Q: What surface does this nanobody cover on its target, a NIPSNAP domain-containing protein from a Chloroflexota bacterium?

Target: MIAVMVTQVRIYTVNGGMLDSWIKHFNEKIVPTSAKYGVRVVGAWVNRPQNEFIWVRTFENEDTLKKYEESPERAAYLPVNRQHLAKTEVRNVEEALLALA

Starting nanobody: QVQLQESGGGLEQAGDSLRLSCAASGLTLGDYDTGWFRQAPGKEREFVAYITRRNKYKYYTNSVKGRFTISRDNAKNTVYLQMNSLKPEDTAVYYCARDPSDDGVPNKDDDDYWGQGTQVTVSS

A: It covers a helical stretch, from about Lys66 to Arg82, and neighbouring strands carrying Arg10, Tyr12, Lys87 and Thr88. The binder's CDR2 lies along the helices, while CDR3 reaches the strands too. Numbering is sequential along each chain. All structures and binding outcomes here are computed, not measured.

Q: The first round changes the binder's Tyr57 to Glu. What happens?

A: Predicted binding is weaker. The CDR2 tyrosine rests against target Ser71, Pro72 and Ala75, a patch that probably suits a ring better than a charge. The variant has no reliable placement.

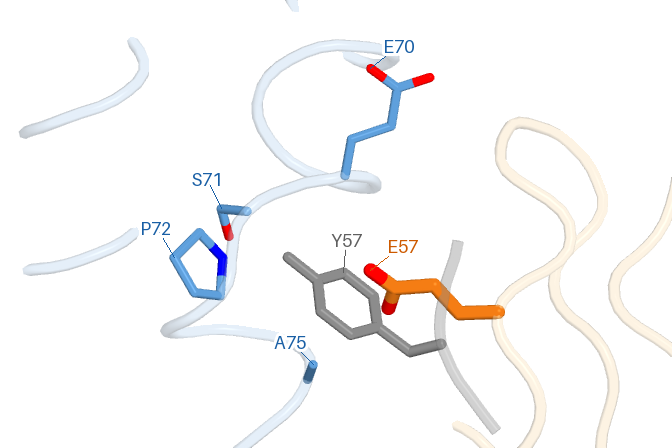
Tyr57 to Glu near target Glu70, Ser71, Pro72 and Ala75, with the old side chain gray, the new orange and target residues blue. Here and below, any dashes link polar atoms that lie close in one sampled model; only those that persist from model to model count as bonds in the text.

Q: And Gly104 to Leu, in CDR3?

A: Predicted binding is stronger. Glycine only grazes target Leu78 and Arg82, whereas leucine packs against both and Pro79, plausibly burying exposed nonpolar surface. The binder's Asp33 loses its salt bridge to target Arg74, but this design becomes the running best.

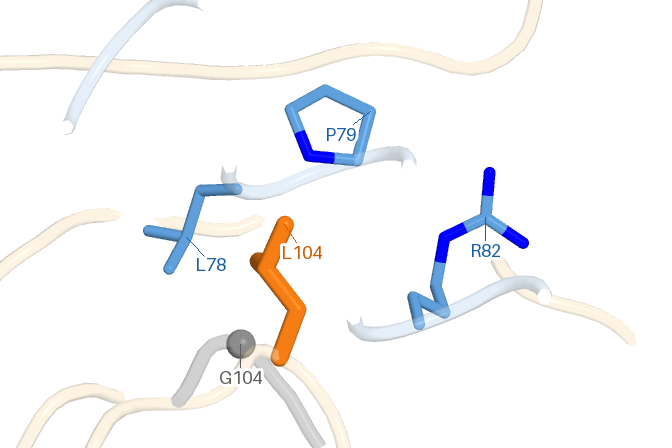
Gly104 to Leu beside target Leu78, Pro79 and Arg82.

Q: What about Arg54 to Leu, Asp103 to Glu and Leu104 to Ile together?

A: Predicted binding is much weaker, with no dependable pose. In the running best, Arg54 forms a salt bridge with target Glu69 and Asp103 with target Arg10. Those bridges and Leu104's packing are all at stake, so no single replacement can be blamed.

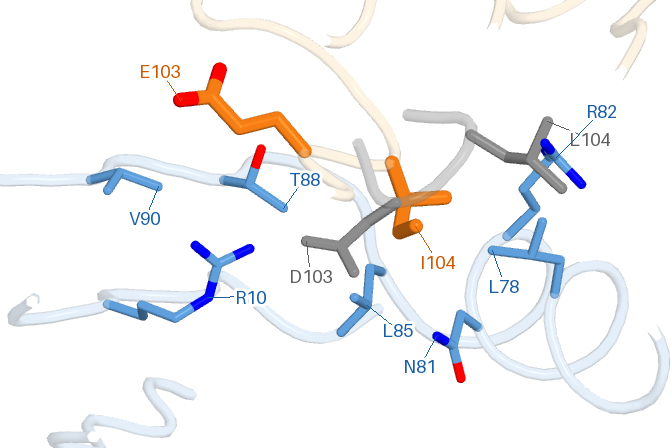
Asp103 to Glu and Leu104 to Ile near target Arg10, Leu78, Asn81 and Arg82.

Q: Arg54 to Lys, Tyr59 to Asp and Asp102 to Gly?

A: The trio gives weaker predicted binding and an uncertain pose. Tyr59 normally hydrogen-bonds to the backbone of target Ala75 and covers Leu78 and Pro79. Aspartate would be a poor substitute there, though the replacements cannot be separated.

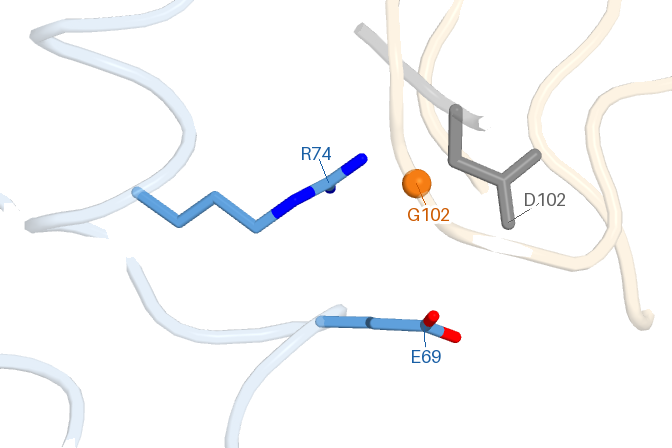
Asp102 to Gly near target Glu69 and Arg74.

Q: How does Asp103 to Ile fare alone?

A: Predicted binding becomes much weaker, and no pose is convincing. Besides bridging to target Arg10, aspartate hydrogen-bonds to Tyr12 and Asn81. Isoleucine may be too bulky and nonpolar for these surroundings.

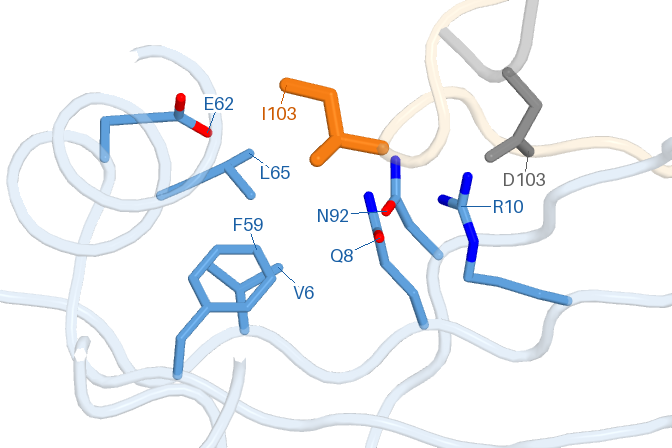
Asp103 to Ile, laid onto the earlier pose, with target Gln8, Arg10, Phe59 and Leu65.

Q: Next, Arg54 to Glu, Tyr57 to Thr and Ser101 to Thr?

A: Much weaker binding is predicted, without a settled pose. Position 54 turns negative beside target Glu69, the ring against target Glu70 and Ala75 disappears, and position 101 gains a methyl where serine hydrogen-bonds to target Thr88. Any could contribute.

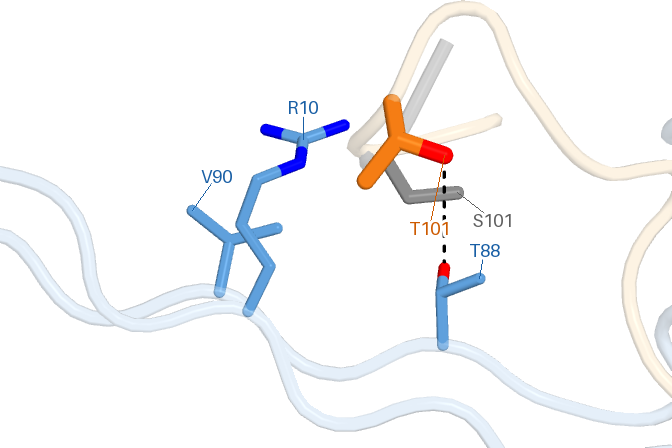
Ser101 to Thr beside target Arg10, Thr88 and Val90.

Q: What does Val105 to Leu do?

A: It makes predicted binding much weaker. This CDR3 valine nestles against target Arg82, Leu85, Ala86 and Lys87. Leucine is also hydrophobic but yields no trustworthy pose, suggesting that size and shape matter here.

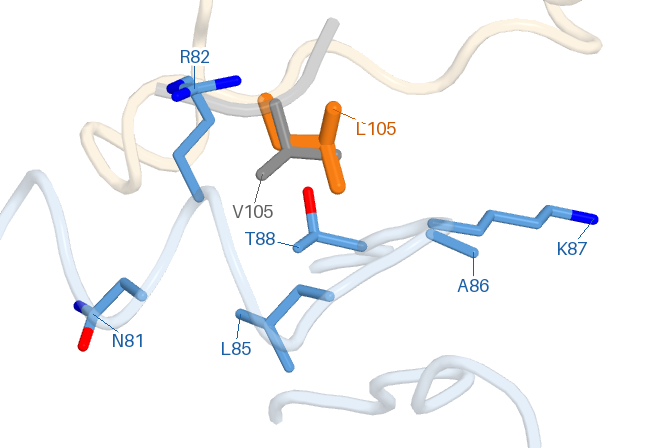
Val105 to Leu among target Arg82, Leu85, Ala86 and Lys87.

Q: And Val105 to Lys?

A: Predicted binding is weaker. The binder adopts a different pose, with lysine away from valine's niche and just brushing target Asn92. A long positive side chain probably fits poorly between target Arg82 and Lys87.

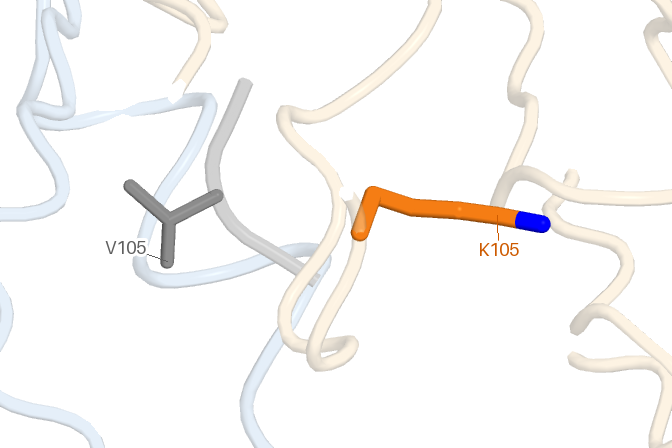
Val105 to Lys, with the old binder laid onto the new pose and no target residue close enough to draw.

Q: Tyr57 to Asn, Asp102 to Tyr and Val105 to Trp?

A: Together they leave predicted binding much weaker and the placement unresolved. Tyr57's packing on the target helix is given up while large rings enter CDR3, one in valine's niche. Crowding is possible, but no cause is isolated.

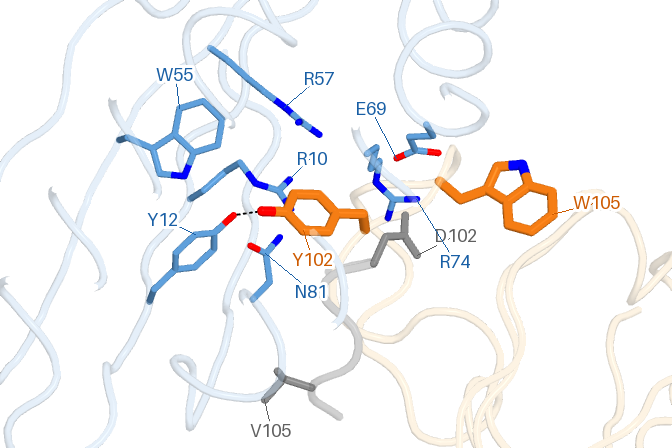
Asp102 to Tyr and Val105 to Trp near target Arg10, Tyr12, Glu69, Arg74 and Asn81.

Q: What about Asp102 to Gly by itself?

A: Stronger binding is predicted, making this the running best. Aspartate sits close to the equally negative target Glu69. Glycine keeps the backbone hydrogen bond to target Arg74 while presumably relieving that repulsion. The earlier trio containing this replacement therefore probably suffered from its other members.

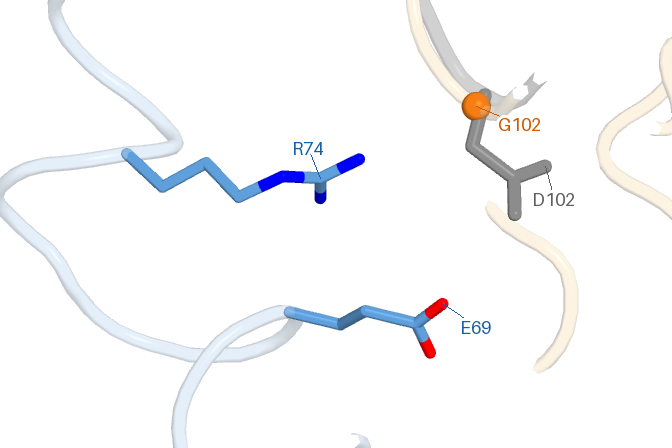
Asp102 to Gly beside target Glu69 and Arg74.

Q: Tyr57 to Val?

A: Predicted binding is much weaker, with no credible pose. Tyrosine packs against target Glu70 and Ala75 and hydrogen-bonds to Glu70's backbone. Valine has neither its reach nor its hydroxyl.

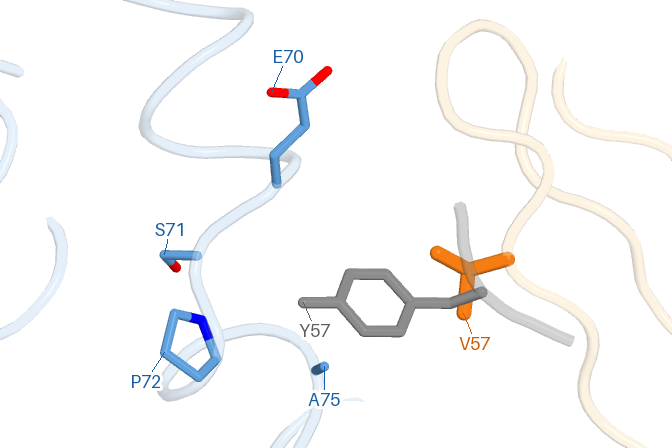
Tyr57 to Val near target Glu70, Ser71, Pro72 and Ala75.

Q: How about Asp33 to Gly, Arg54 to Tyr and Asp103 to Thr?

A: Predicted binding is stronger, and all three enter the running best. Position 33, in CDR1, has no lasting target contact before or after. Tyr54 trades arginine's salt bridges to target Glu62, Glu69 and Glu70 for packing against Lys66, Glu69 and Glu70.

Thr103 gives up the bridge to target Arg10 but packs against Tyr12 and Thr88, with a backbone hydrogen bond to Asn81. Binder Val105 and Lys108 also gain packing on target Asn81 and Ala86, respectively. A closer fit may outweigh the lost charge pairs, though the credit cannot be divided.

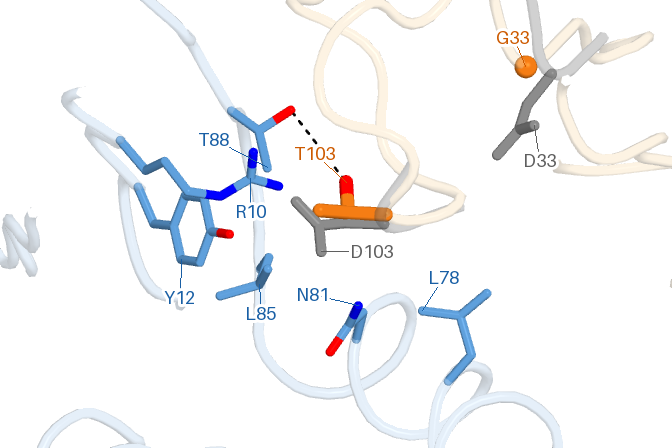
Asp103 to Thr and Asp33 to Gly, with target Arg10, Tyr12, Asn81 and Thr88.

Q: Tyr54 to Phe, Tyr57 to Gly and Val105 to Pro?

A: This gives much weaker predicted binding and no firm pose. Tyr57's ring is gone, and proline lacks the amide hydrogen that valine may use in its backbone bond to target Thr88. The effect of phenylalanine cannot be judged separately.

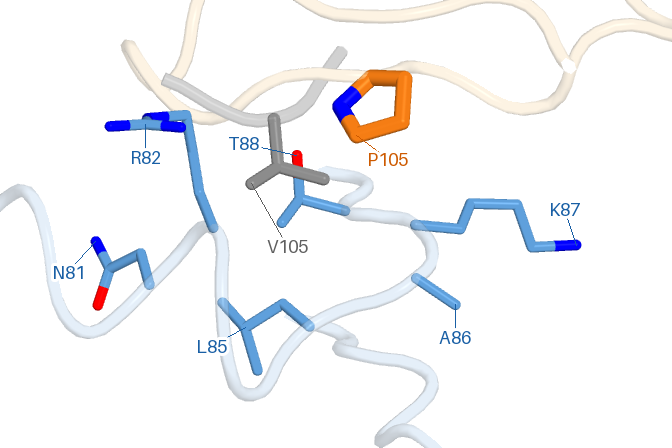
Val105 to Pro, laid onto the earlier pose, near target Asn81, Arg82, Leu85 and Thr88.

Q: And Tyr59 to Leu?

A: Predicted binding turns much weaker. Leucine still packs against target Leu78 and Pro79 but loses the hydrogen bond to Ala75's backbone, and CDR3 loses contacts with target Asn81. Nonpolar packing alone seems insufficient here.

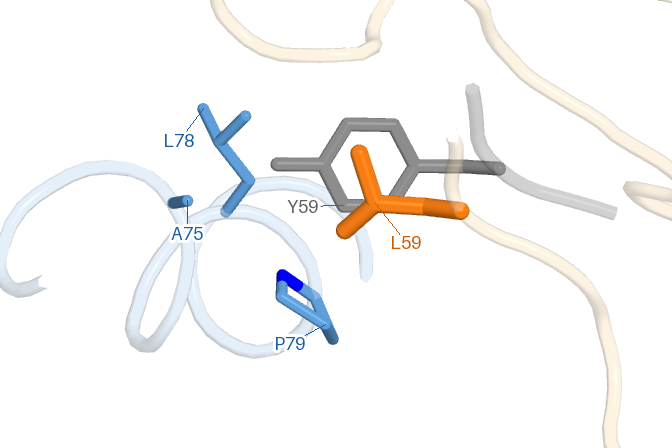
Tyr59 to Leu beside target Ala75, Leu78 and Pro79.

Q: Tyr54 to Ala, Lys56 to Gln and Val105 to Leu?

A: The prediction is much weaker binding, with the pose in doubt. Tyr54 and Lys56 both lean on target Glu70 in the running best. Leucine at 105 was already unfavorable alone, so the CDR2 replacements' share is unclear.

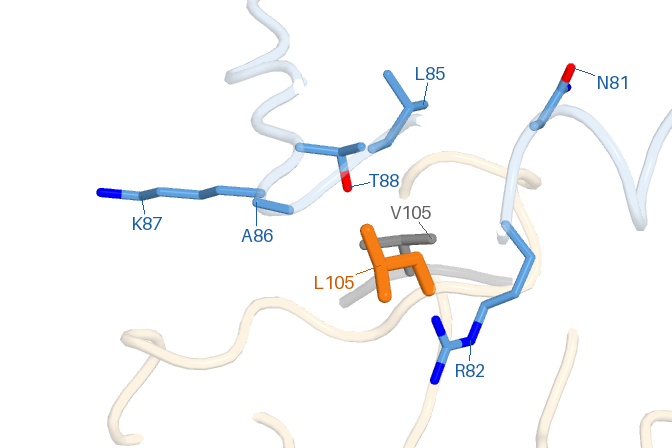
Val105 to Leu near target Asn81, Arg82, Leu85 and Thr88.

Q: What happens with Val105 to Tyr?

A: Predicted binding is much weaker. Valine touches target Asn81, Arg82, Leu85, Lys87 and Thr88, whereas tyrosine packs only against Ala86, and the backbone bond to Thr88 disappears. The ring appears too large for the niche.

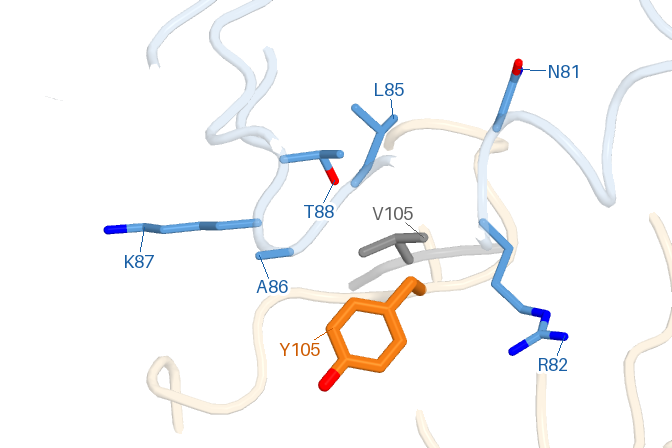
Val105 to Tyr among target Asn81, Arg82, Leu85, Ala86, Lys87 and Thr88.

Q: Leu104 to Trp, Asn107 to Ser and Asp109 to Ala?

A: They produce much weaker predicted binding. Tryptophan meets the same target residues as leucine, Leu78 and Arg82. Ser107 hardly reaches target Lys87, which asparagine packed against, and Ala109 loses the salt bridge to it. Either that looser hold or the added bulk could be responsible.

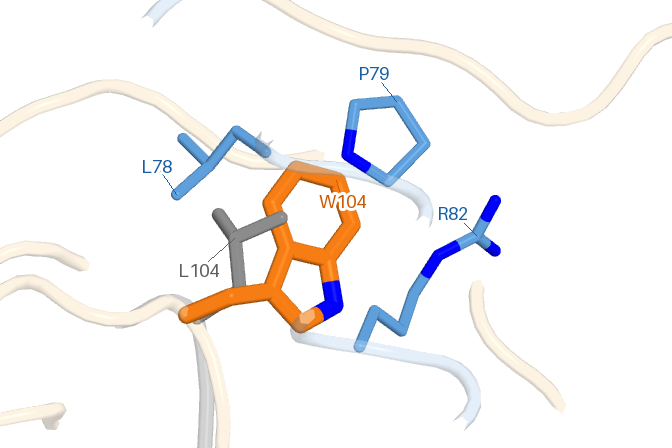
Leu104 to Trp beside target Leu78, Pro79 and Arg82.

Q: Tyr57 to Asn on its own?

A: Binding is predicted to be much weaker. Asparagine only skims target Glu70 and Ala75 and loses the bond to Glu70's backbone. Binder Tyr59 also loses its bond to target Ala75, suggesting that Tyr57 helps seat its neighbour.

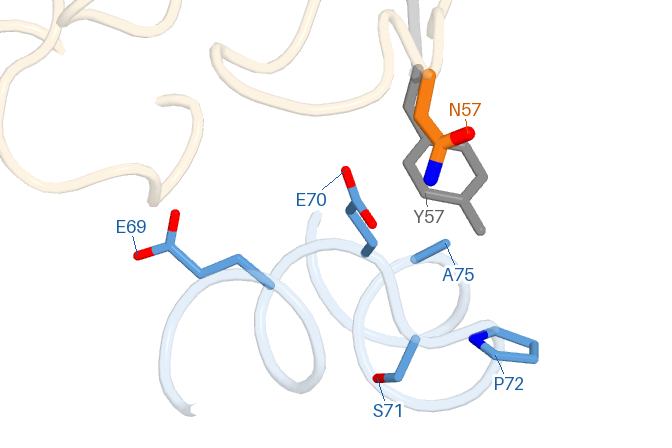
Tyr57 to Asn near target Glu69, Glu70, Pro72 and Ala75.

Q: And Tyr57 to Met?

A: Predicted binding is again much weaker. Methionine keeps the packing on target Ala75 but loses both the packing and the hydrogen bond at Glu70. A flexible nonpolar chain apparently cannot replace a ring with a hydroxyl.

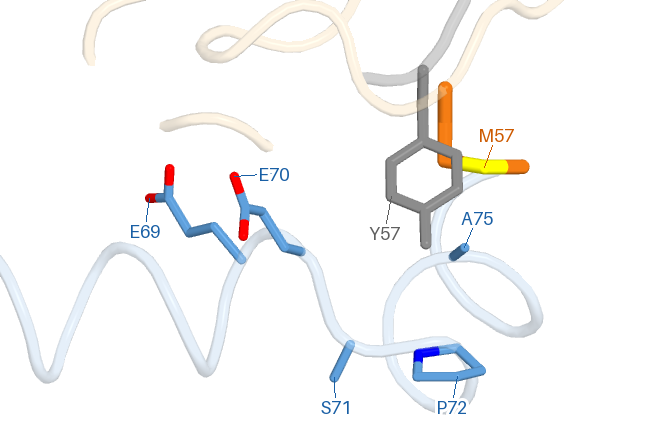
Tyr57 to Met near target Glu69, Glu70, Pro72 and Ala75.

Q: Which design comes out best overall?

A: The one carrying Asp33 to Gly, Arg54 to Tyr, Asp102 to Gly, Asp103 to Thr and Gly104 to Leu. Its predicted binding is much stronger than the starting nanobody's, with moderate confidence in the modelled interface.

Final nanobody: QVQLQESGGGLEQAGDSLRLSCAASGLTLGDYGTGWFRQAPGKEREFVAYITRYNKYKYYTNSVKGRFTISRDNAKNTVYLQMNSLKPEDTAVYYCARDPSGTLVPNKDDDDYWGQGTQVTVSS

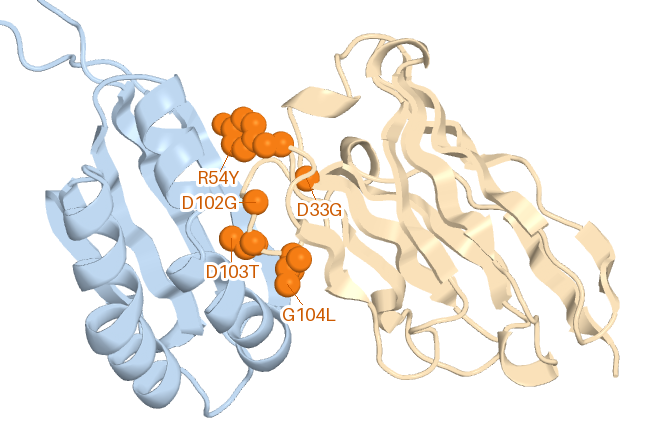
The final complex, with the target pale blue, the binder pale orange and side chains differing from the start as orange spheres.

Q: What does this target want from a binder?

A: In CDR2, the predictions favor tyrosines at 57 and 59, which both pack on the target and hydrogen-bond to its backbone. Tyr54 against target Lys66, Glu69 and Glu70 is favored too, though only as part of a group. Binder Arg53 retains a salt bridge to target Glu69.

In CDR3, they favor glycine at 102, leucine at 104 over target Leu78 and Arg82, and compact valine at 105. Position 103 accepts the small polar side chains of aspartate or, in combination, threonine. Binder Ser101 bonds to target Arg10 and Thr88, while Asn107 and Asp109 hold target Lys87.

The predictions argue against a negative charge at 102 beside target Glu69, isoleucine at 103, anything larger than valine at 105, and giving up the tyrosine at either 57 or 59.